The target is a putative kinase from Paracoccaceae, possibly just one domain of it. The binding site is a helical surface where methionines and phenylalanines lie among acidic side chains.

Target sequence: MIDWTQVDEMKLEMGTGFNEVVSMFLDEVGEVIARLESGADPETLGADLHFLKGATLNLGFSDFADMCESGERLVQQDRGDAVDIDALLVCYRASREVFCARLALNAA

The binder is a nanobody, starting from this sequence: DVQLVESGGGLVQPGGSLRLSCAYSGSILLIKRMDWYRQAPGKERELVAGIEIGTGTEADSTNYADSVKGRFTISRDSAKNTVYLQMNSLKPEDTAVYYCNANLSYGYWSRDYWGQGTQVTVSS

Residues are numbered sequentially along each chain, not by an antibody scheme. Every structure here, and every verdict on whether binding rises, falls or holds, is computed rather than measured. Each variant is built on the running best and compared with it.

The first variant changes Leu104 to Lys in the binder's CDR3, where the leucine only grazes the target's Met24. With this edit, the complex is predicted to form less readily. The lysine also just brushes Met24, and nearby contacts reshuffle without clearly explaining the loss. The starting design remains the running best.

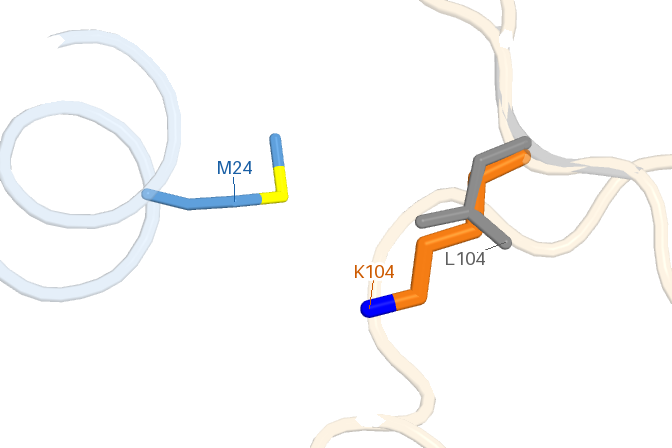
Leu104 to Lys beside the target's Met24, with the old side chain gray, the new one orange and target residues blue. Throughout, dashed lines are the polar contacts of just the one model drawn; the text counts only contacts that most of the models share.

The next variant pairs Ser27 to Glu in CDR1 with Leu104 to Ile. The serine rests against the target's Glu20 and hydrogen-bonds to it through its backbone. The interface is predicted to bind far worse, and no reliable pose emerges. Repulsion from Glu20 is plausible, but the two edits cannot be separated.

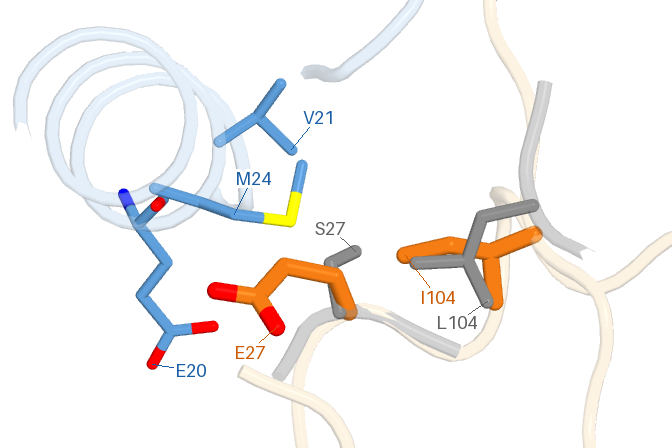
Ser27 to Glu and Leu104 to Ile, with the target's Glu20, Val21 and Met24.

Tyr108 to Asp replaces a CDR3 ring that lies over the target's Gly54 and Leu57, while its backbone hydrogen-bonds to Asn58. For predicted binding, the edit is highly detrimental. The binder has no dependable placement, probably because a short, charged side chain cannot cover this nonpolar patch.

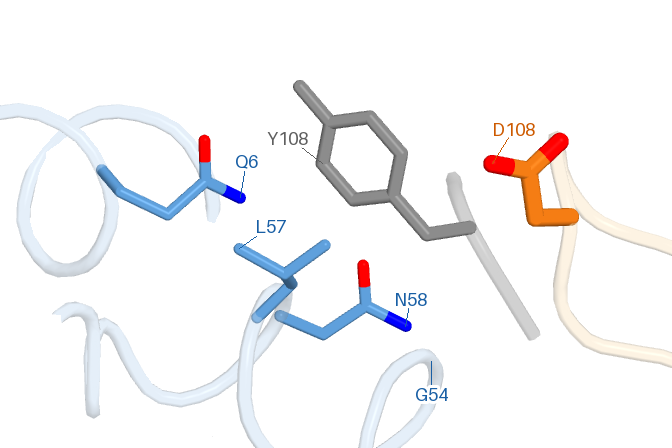
Tyr108 to Asp, laid onto the earlier pose, near the target's Gly54, Leu57 and Asn58.

Tyr106 to Pro alters a CDR3 residue that packs against the target's Met10, Glu13, Met14, Phe25 and Asn58, with hydrogen bonds to Glu13 and, through its backbone, Asn58. The complex is expected to form much less readily, and its pose is uncertain. Proline lacks the ring's reach and may also distort the loop.

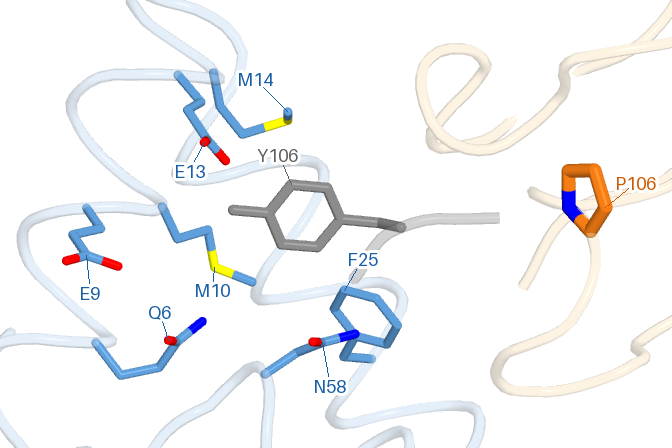
Tyr106 to Pro, laid onto the earlier pose, with the target's Met10, Glu13, Met14, Phe25 and Asn58.

Tyr106 to Lys puts a long, positive side chain into that same pocket. This interface is predicted to bind far worse, again without a trustworthy pose. Although the target's Glu13 is close, a charge seems a poor substitute for a ring among methionines and phenylalanine.

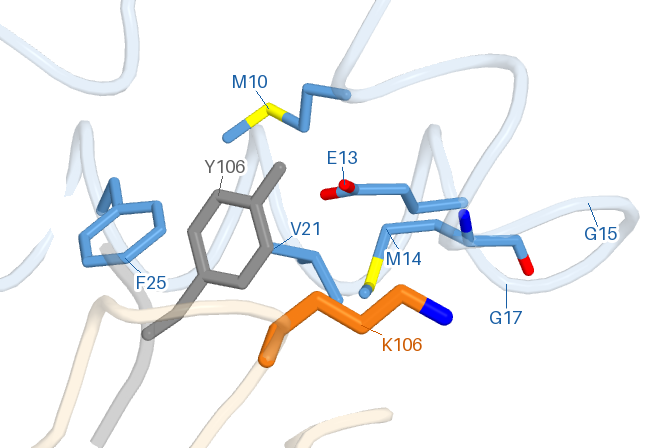
Lysine in place of Tyr106, laid onto the earlier pose, near the target's Met10, Glu13, Met14 and Phe25.

Trp109 to Asp removes the CDR3 indole that contacts the target's Met24, Phe25, Phe51, Gly54 and Ala55. In the prediction, this is severely detrimental to binding. No convincing complex results, likely because aspartate leaves a broad hydrophobic surface uncovered and brings a charge to it.

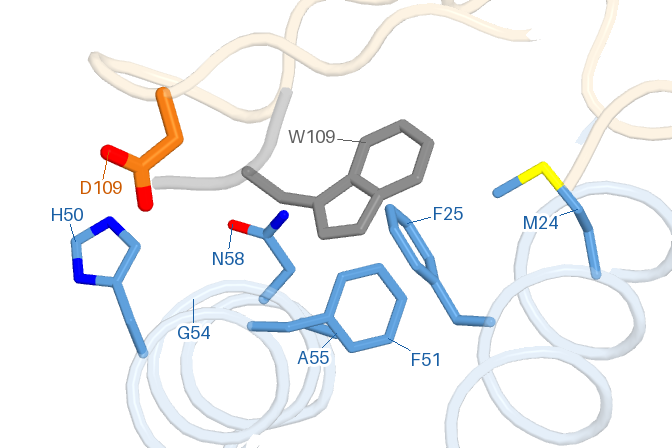
Trp109 to Asp, laid onto the earlier pose, among the target's Met24, Phe25, Phe51, Gly54 and Ala55.

Gly107 to Lys adds a side chain at a CDR3 position that hardly reaches the target's Asn58. The complex is predicted to form more readily. The lysine hydrogen-bonds to the target's Gln6 and makes a salt bridge with Glu9, while the binder's Tyr108 gains packing against Asn58. The charge probably helps because it meets an acidic rim without displacing a ring. This variant becomes the running best.

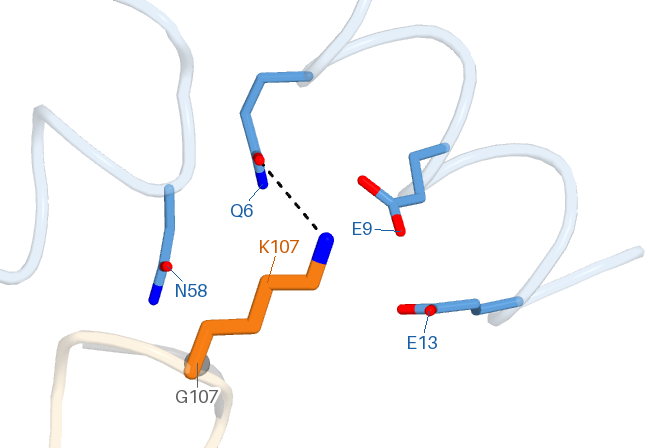
Gly107 to Lys, with the target's Gln6, Glu9, Glu13 and Asn58.

Gly26 to Leu enlarges a CDR1 residue that skims the target's Glu20. The modelled interface binds about the same. Leucine packs against Glu20 and Met24, but the binder's Ser27 loses its own packing on Glu20, so the effects may cancel. The edit is set aside.

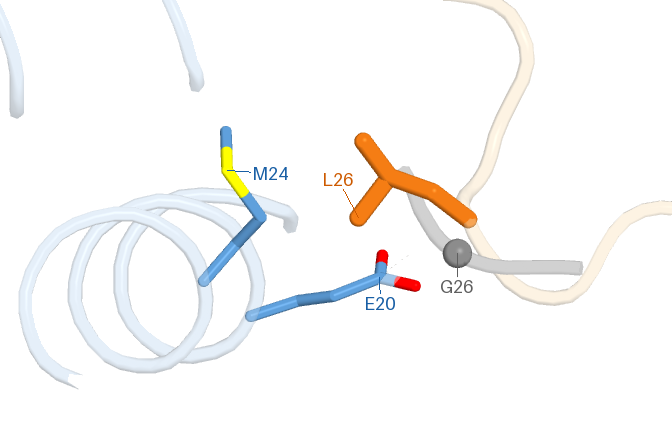
Gly26 to Leu beside the target's Glu20 and Met24.

Glu52 to Gly trims a CDR2 residue that has no lasting contact with the target. For predicted binding, the edit is neutral. Glycine makes no steady contact either, and although the binder's Asp1 no longer sits near the target's Asp27, there is no evident benefit. The running best is unchanged.

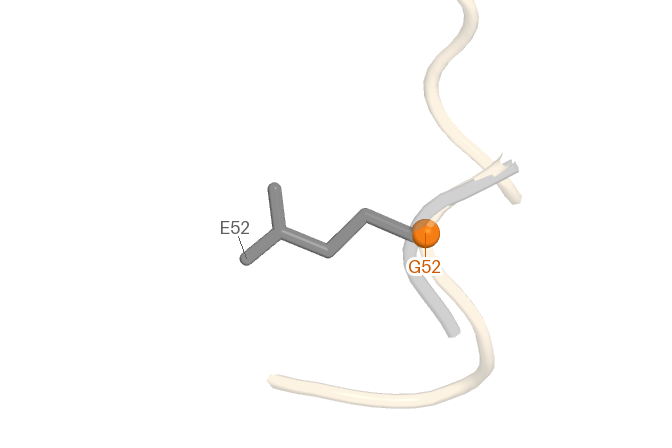
Glu52 to Gly, with no target residue close enough to draw.

Ser27 to Pro replaces the serine whose backbone hydrogen-bonds to the target's Glu20. The complex is expected to form more readily. Proline gives up that bond but packs against Glu20, Val21 and Met24, while the binder's Leu29 and Leu30 lose contact with Gly17 and Phe25, respectively. A compact nonpolar ring seems to suit this spot and may stiffen CDR1. The edit joins Lys107 in the running best.

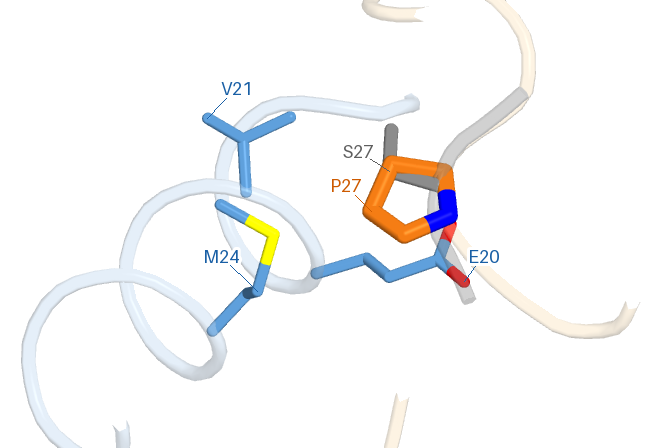
Ser27 to Pro, with the target's Glu20, Val21 and Met24.

Pro27 to Asn exchanges that ring, and its packing, for a polar amide. The interface is predicted to bind worse. Asparagine hydrogen-bonds to the backbone of the target's Glu20 and still touches Met24, but misses Val21, and the binder's Leu29 leaves Met14. Nonpolar fit appears to matter more here than a hydrogen bond, and proline stays.

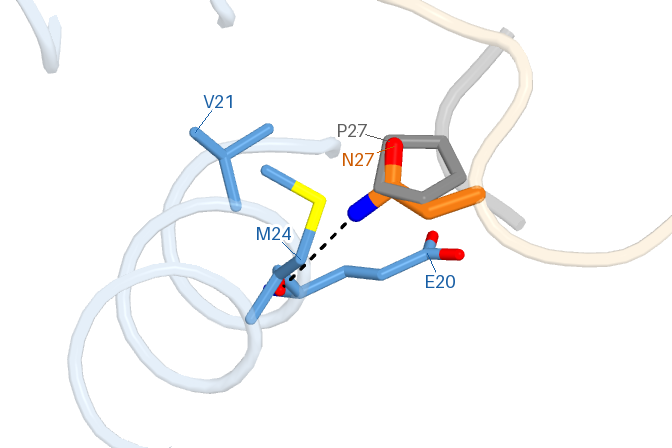
Pro27 to Asn, with the target's Glu20, Val21 and Met24.

Another variant combines Gly26 to Leu with Arg111 to His in CDR3. The glycine scarcely meets the target's Glu20, whereas the arginine packs against Glu28 and forms a salt bridge with it. For predicted binding, the pair is beneficial. His111 trades the salt bridge for packing on the target's Phe51, Leu26 only brushes Glu20, and the binder's Leu30 shifts from Met14 to Phe25. The earlier neutral result for Leu26 points toward histidine, but it came before Pro27 was present, so the credit is uncertain. Both edits enter the running best.

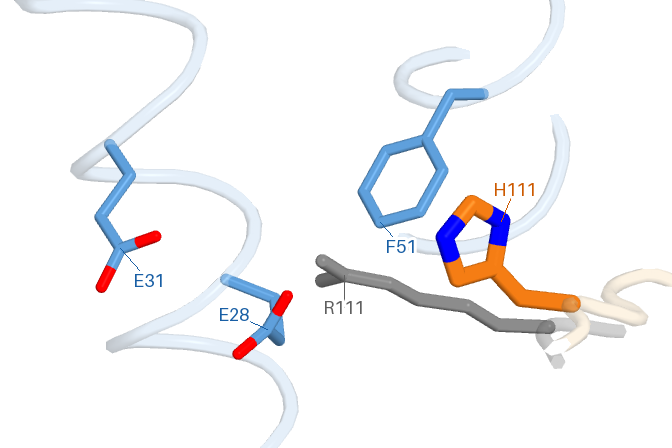
Arg111 to His, with the target's Glu28, Glu31 and Phe51.

Tyr106 to Leu puts a smaller hydrophobe in place of the ring spanning the target's Met10, Glu13, Met14, Phe25 and Asn58. The complex is predicted to form less readily. Leucine keeps only Phe25 and Asn58, while the binder's Lys107 loses a salt bridge to Glu13 and Tyr108 its backbone bond to Asn58. Tyrosine, which stays, probably both fills the pocket and positions its neighbours.

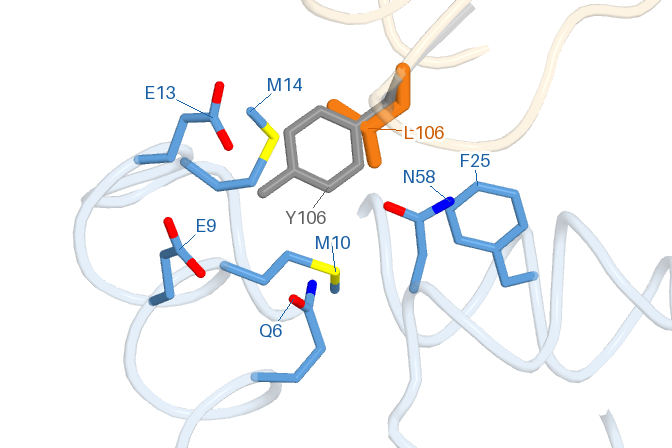
Tyr106 to Leu, with the target's Met10, Glu13, Met14, Phe25 and Asn58.

Tyr108 to Phe removes the hydroxyl from the ring lying against the target's Gly54, Leu57 and Asn58. The computed interface binds about as well as before. The packing and the backbone bond to Asn58 persist, suggesting that the hydroxyl is dispensable. The running best keeps tyrosine.

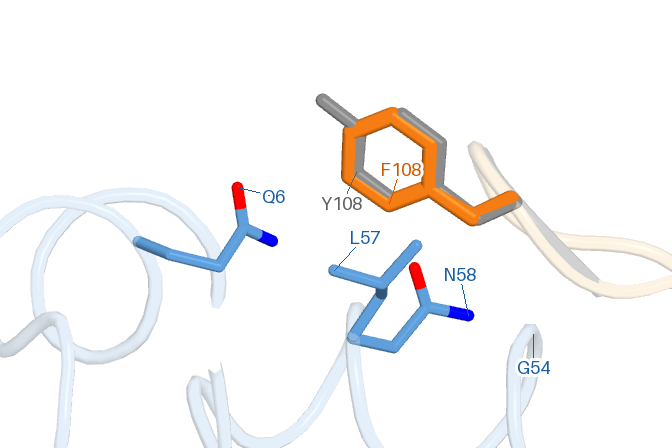
Tyr108 to Phe beside the target's Gly54, Leu57 and Asn58.

Leu30 to Phe enlarges a CDR1 side chain nestled against the target's Val21, Met24 and Phe25. For predicted binding, this is strongly detrimental. Phenylalanine contacts Met14 instead of Phe25, and the binder's Pro27 loses its packing on Glu20, Val21 and Met24. The extra bulk likely pries that part of the loop away, so leucine is retained.

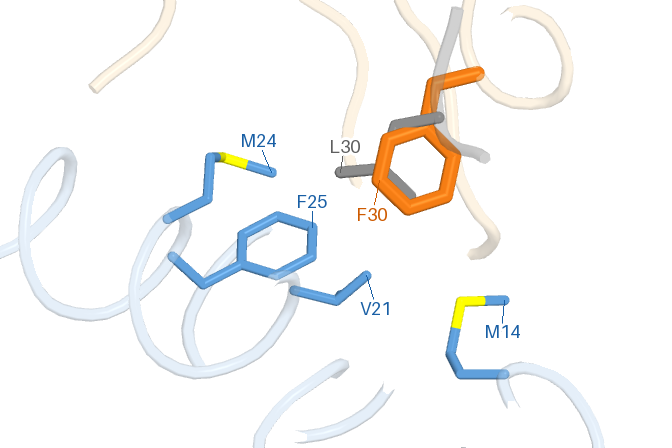
Leu30 to Phe, with the target's Met14, Val21, Met24 and Phe25.

Pro27 to Ser together with Tyr108 to Gly removes one ring from the target's Glu20, Val21 and Met24 and another from Gly54, Leu57 and Asn58. The complex is expected to form far less readily. Serine hydrogen-bonds to Glu20, glycine holds no stable contact, and added packing by the binder's Val2 and Leu26 evidently fails to compensate. Both edits may contribute, and neither is kept.

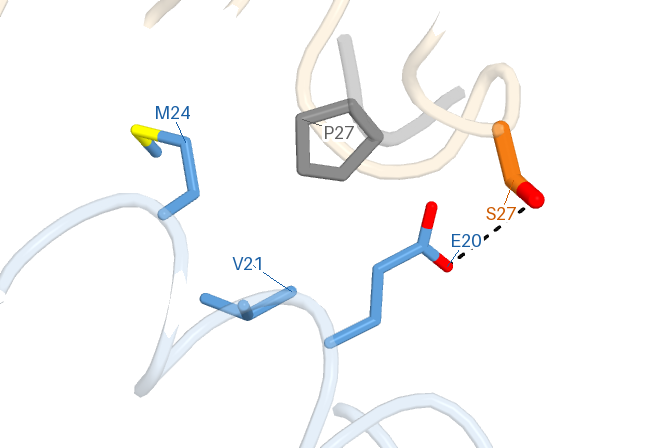
Pro27 to Ser, with the target's Glu20, Val21 and Met24.

Tyr113 to Trp changes a CDR3 residue that both packs against and hydrogen-bonds to the target's Glu28. The interface is predicted to bind worse. Tryptophan keeps the packing but not the bond, and the binder's Tyr106 slips off Phe25. The hydroxyl probably matters here, and tyrosine stays.

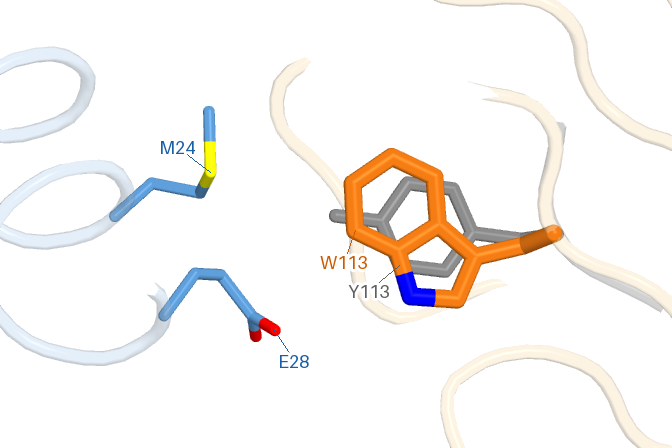
Tyr113 to Trp near the target's Met24 and Glu28.

Lys107 to Arg swaps the positive group that, in the running best, forms salt bridges with the target's Glu9 and Glu13. For predicted binding, the edit is neutral. Arginine keeps those bridges and adds a hydrogen bond to Gln6, so the charge seems to count more than its shape. Lysine is retained.

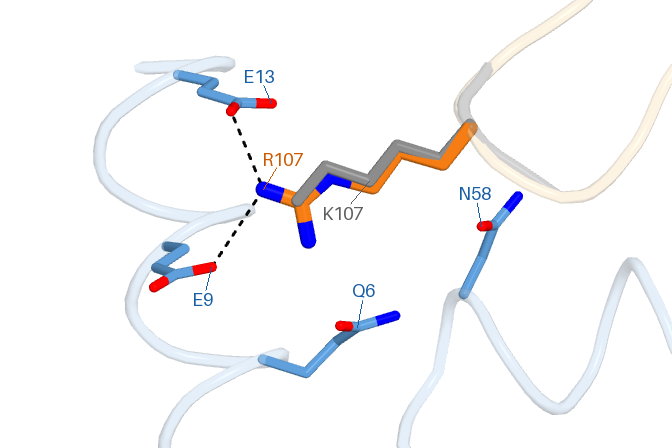
Lys107 to Arg, with the target's Gln6, Glu9 and Glu13.

The best design overall carries Gly26 to Leu, Ser27 to Pro, Gly107 to Lys and Arg111 to His. It is predicted to bind far better than the start, with a confidently modelled interface.

Final sequence: DVQLVESGGGLVQPGGSLRLSCAYSLPILLIKRMDWYRQAPGKERELVAGIEIGTGTEADSTNYADSVKGRFTISRDSAKNTVYLQMNSLKPEDTAVYYCNANLSYKYWSHDYWGQGTQVTVSS

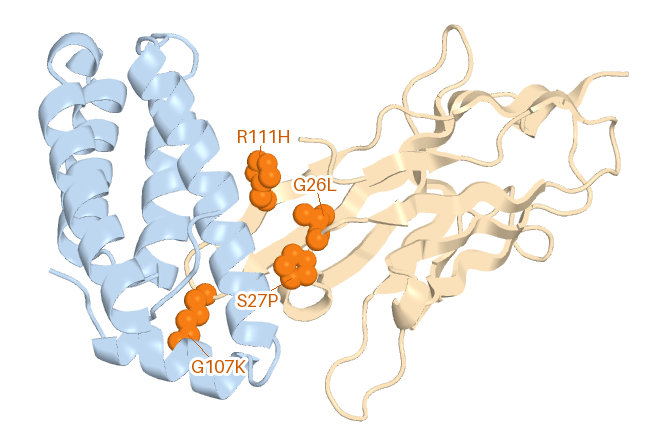
The whole final complex, with the target pale blue, the binder pale orange and side chains that differ from the start as orange spheres.

Against this target, the predictions favor an aromatic CDR3 core: Tyr106 in the pocket by the target's Met10, Met14 and Phe25, Trp109 over Met24, Phe25 and Phe51, and tyrosine or phenylalanine at binder position 108 over Gly54 and Leu57. At the acidic edges, they favor lysine or arginine at binder position 107, facing Glu9 and Glu13, and Tyr113 bonding to Glu28. The binder's His111 against Phe51 is supported only in combination with Leu26. In CDR1, compact nonpolar residues do best, with Pro27 and Leu30 covering the target's Val21 and Met24. The predictions argue against replacing the core rings with small or charged residues, putting lysine at binder position 104, making position 27 polar, or adding bulk at positions 30 and 113.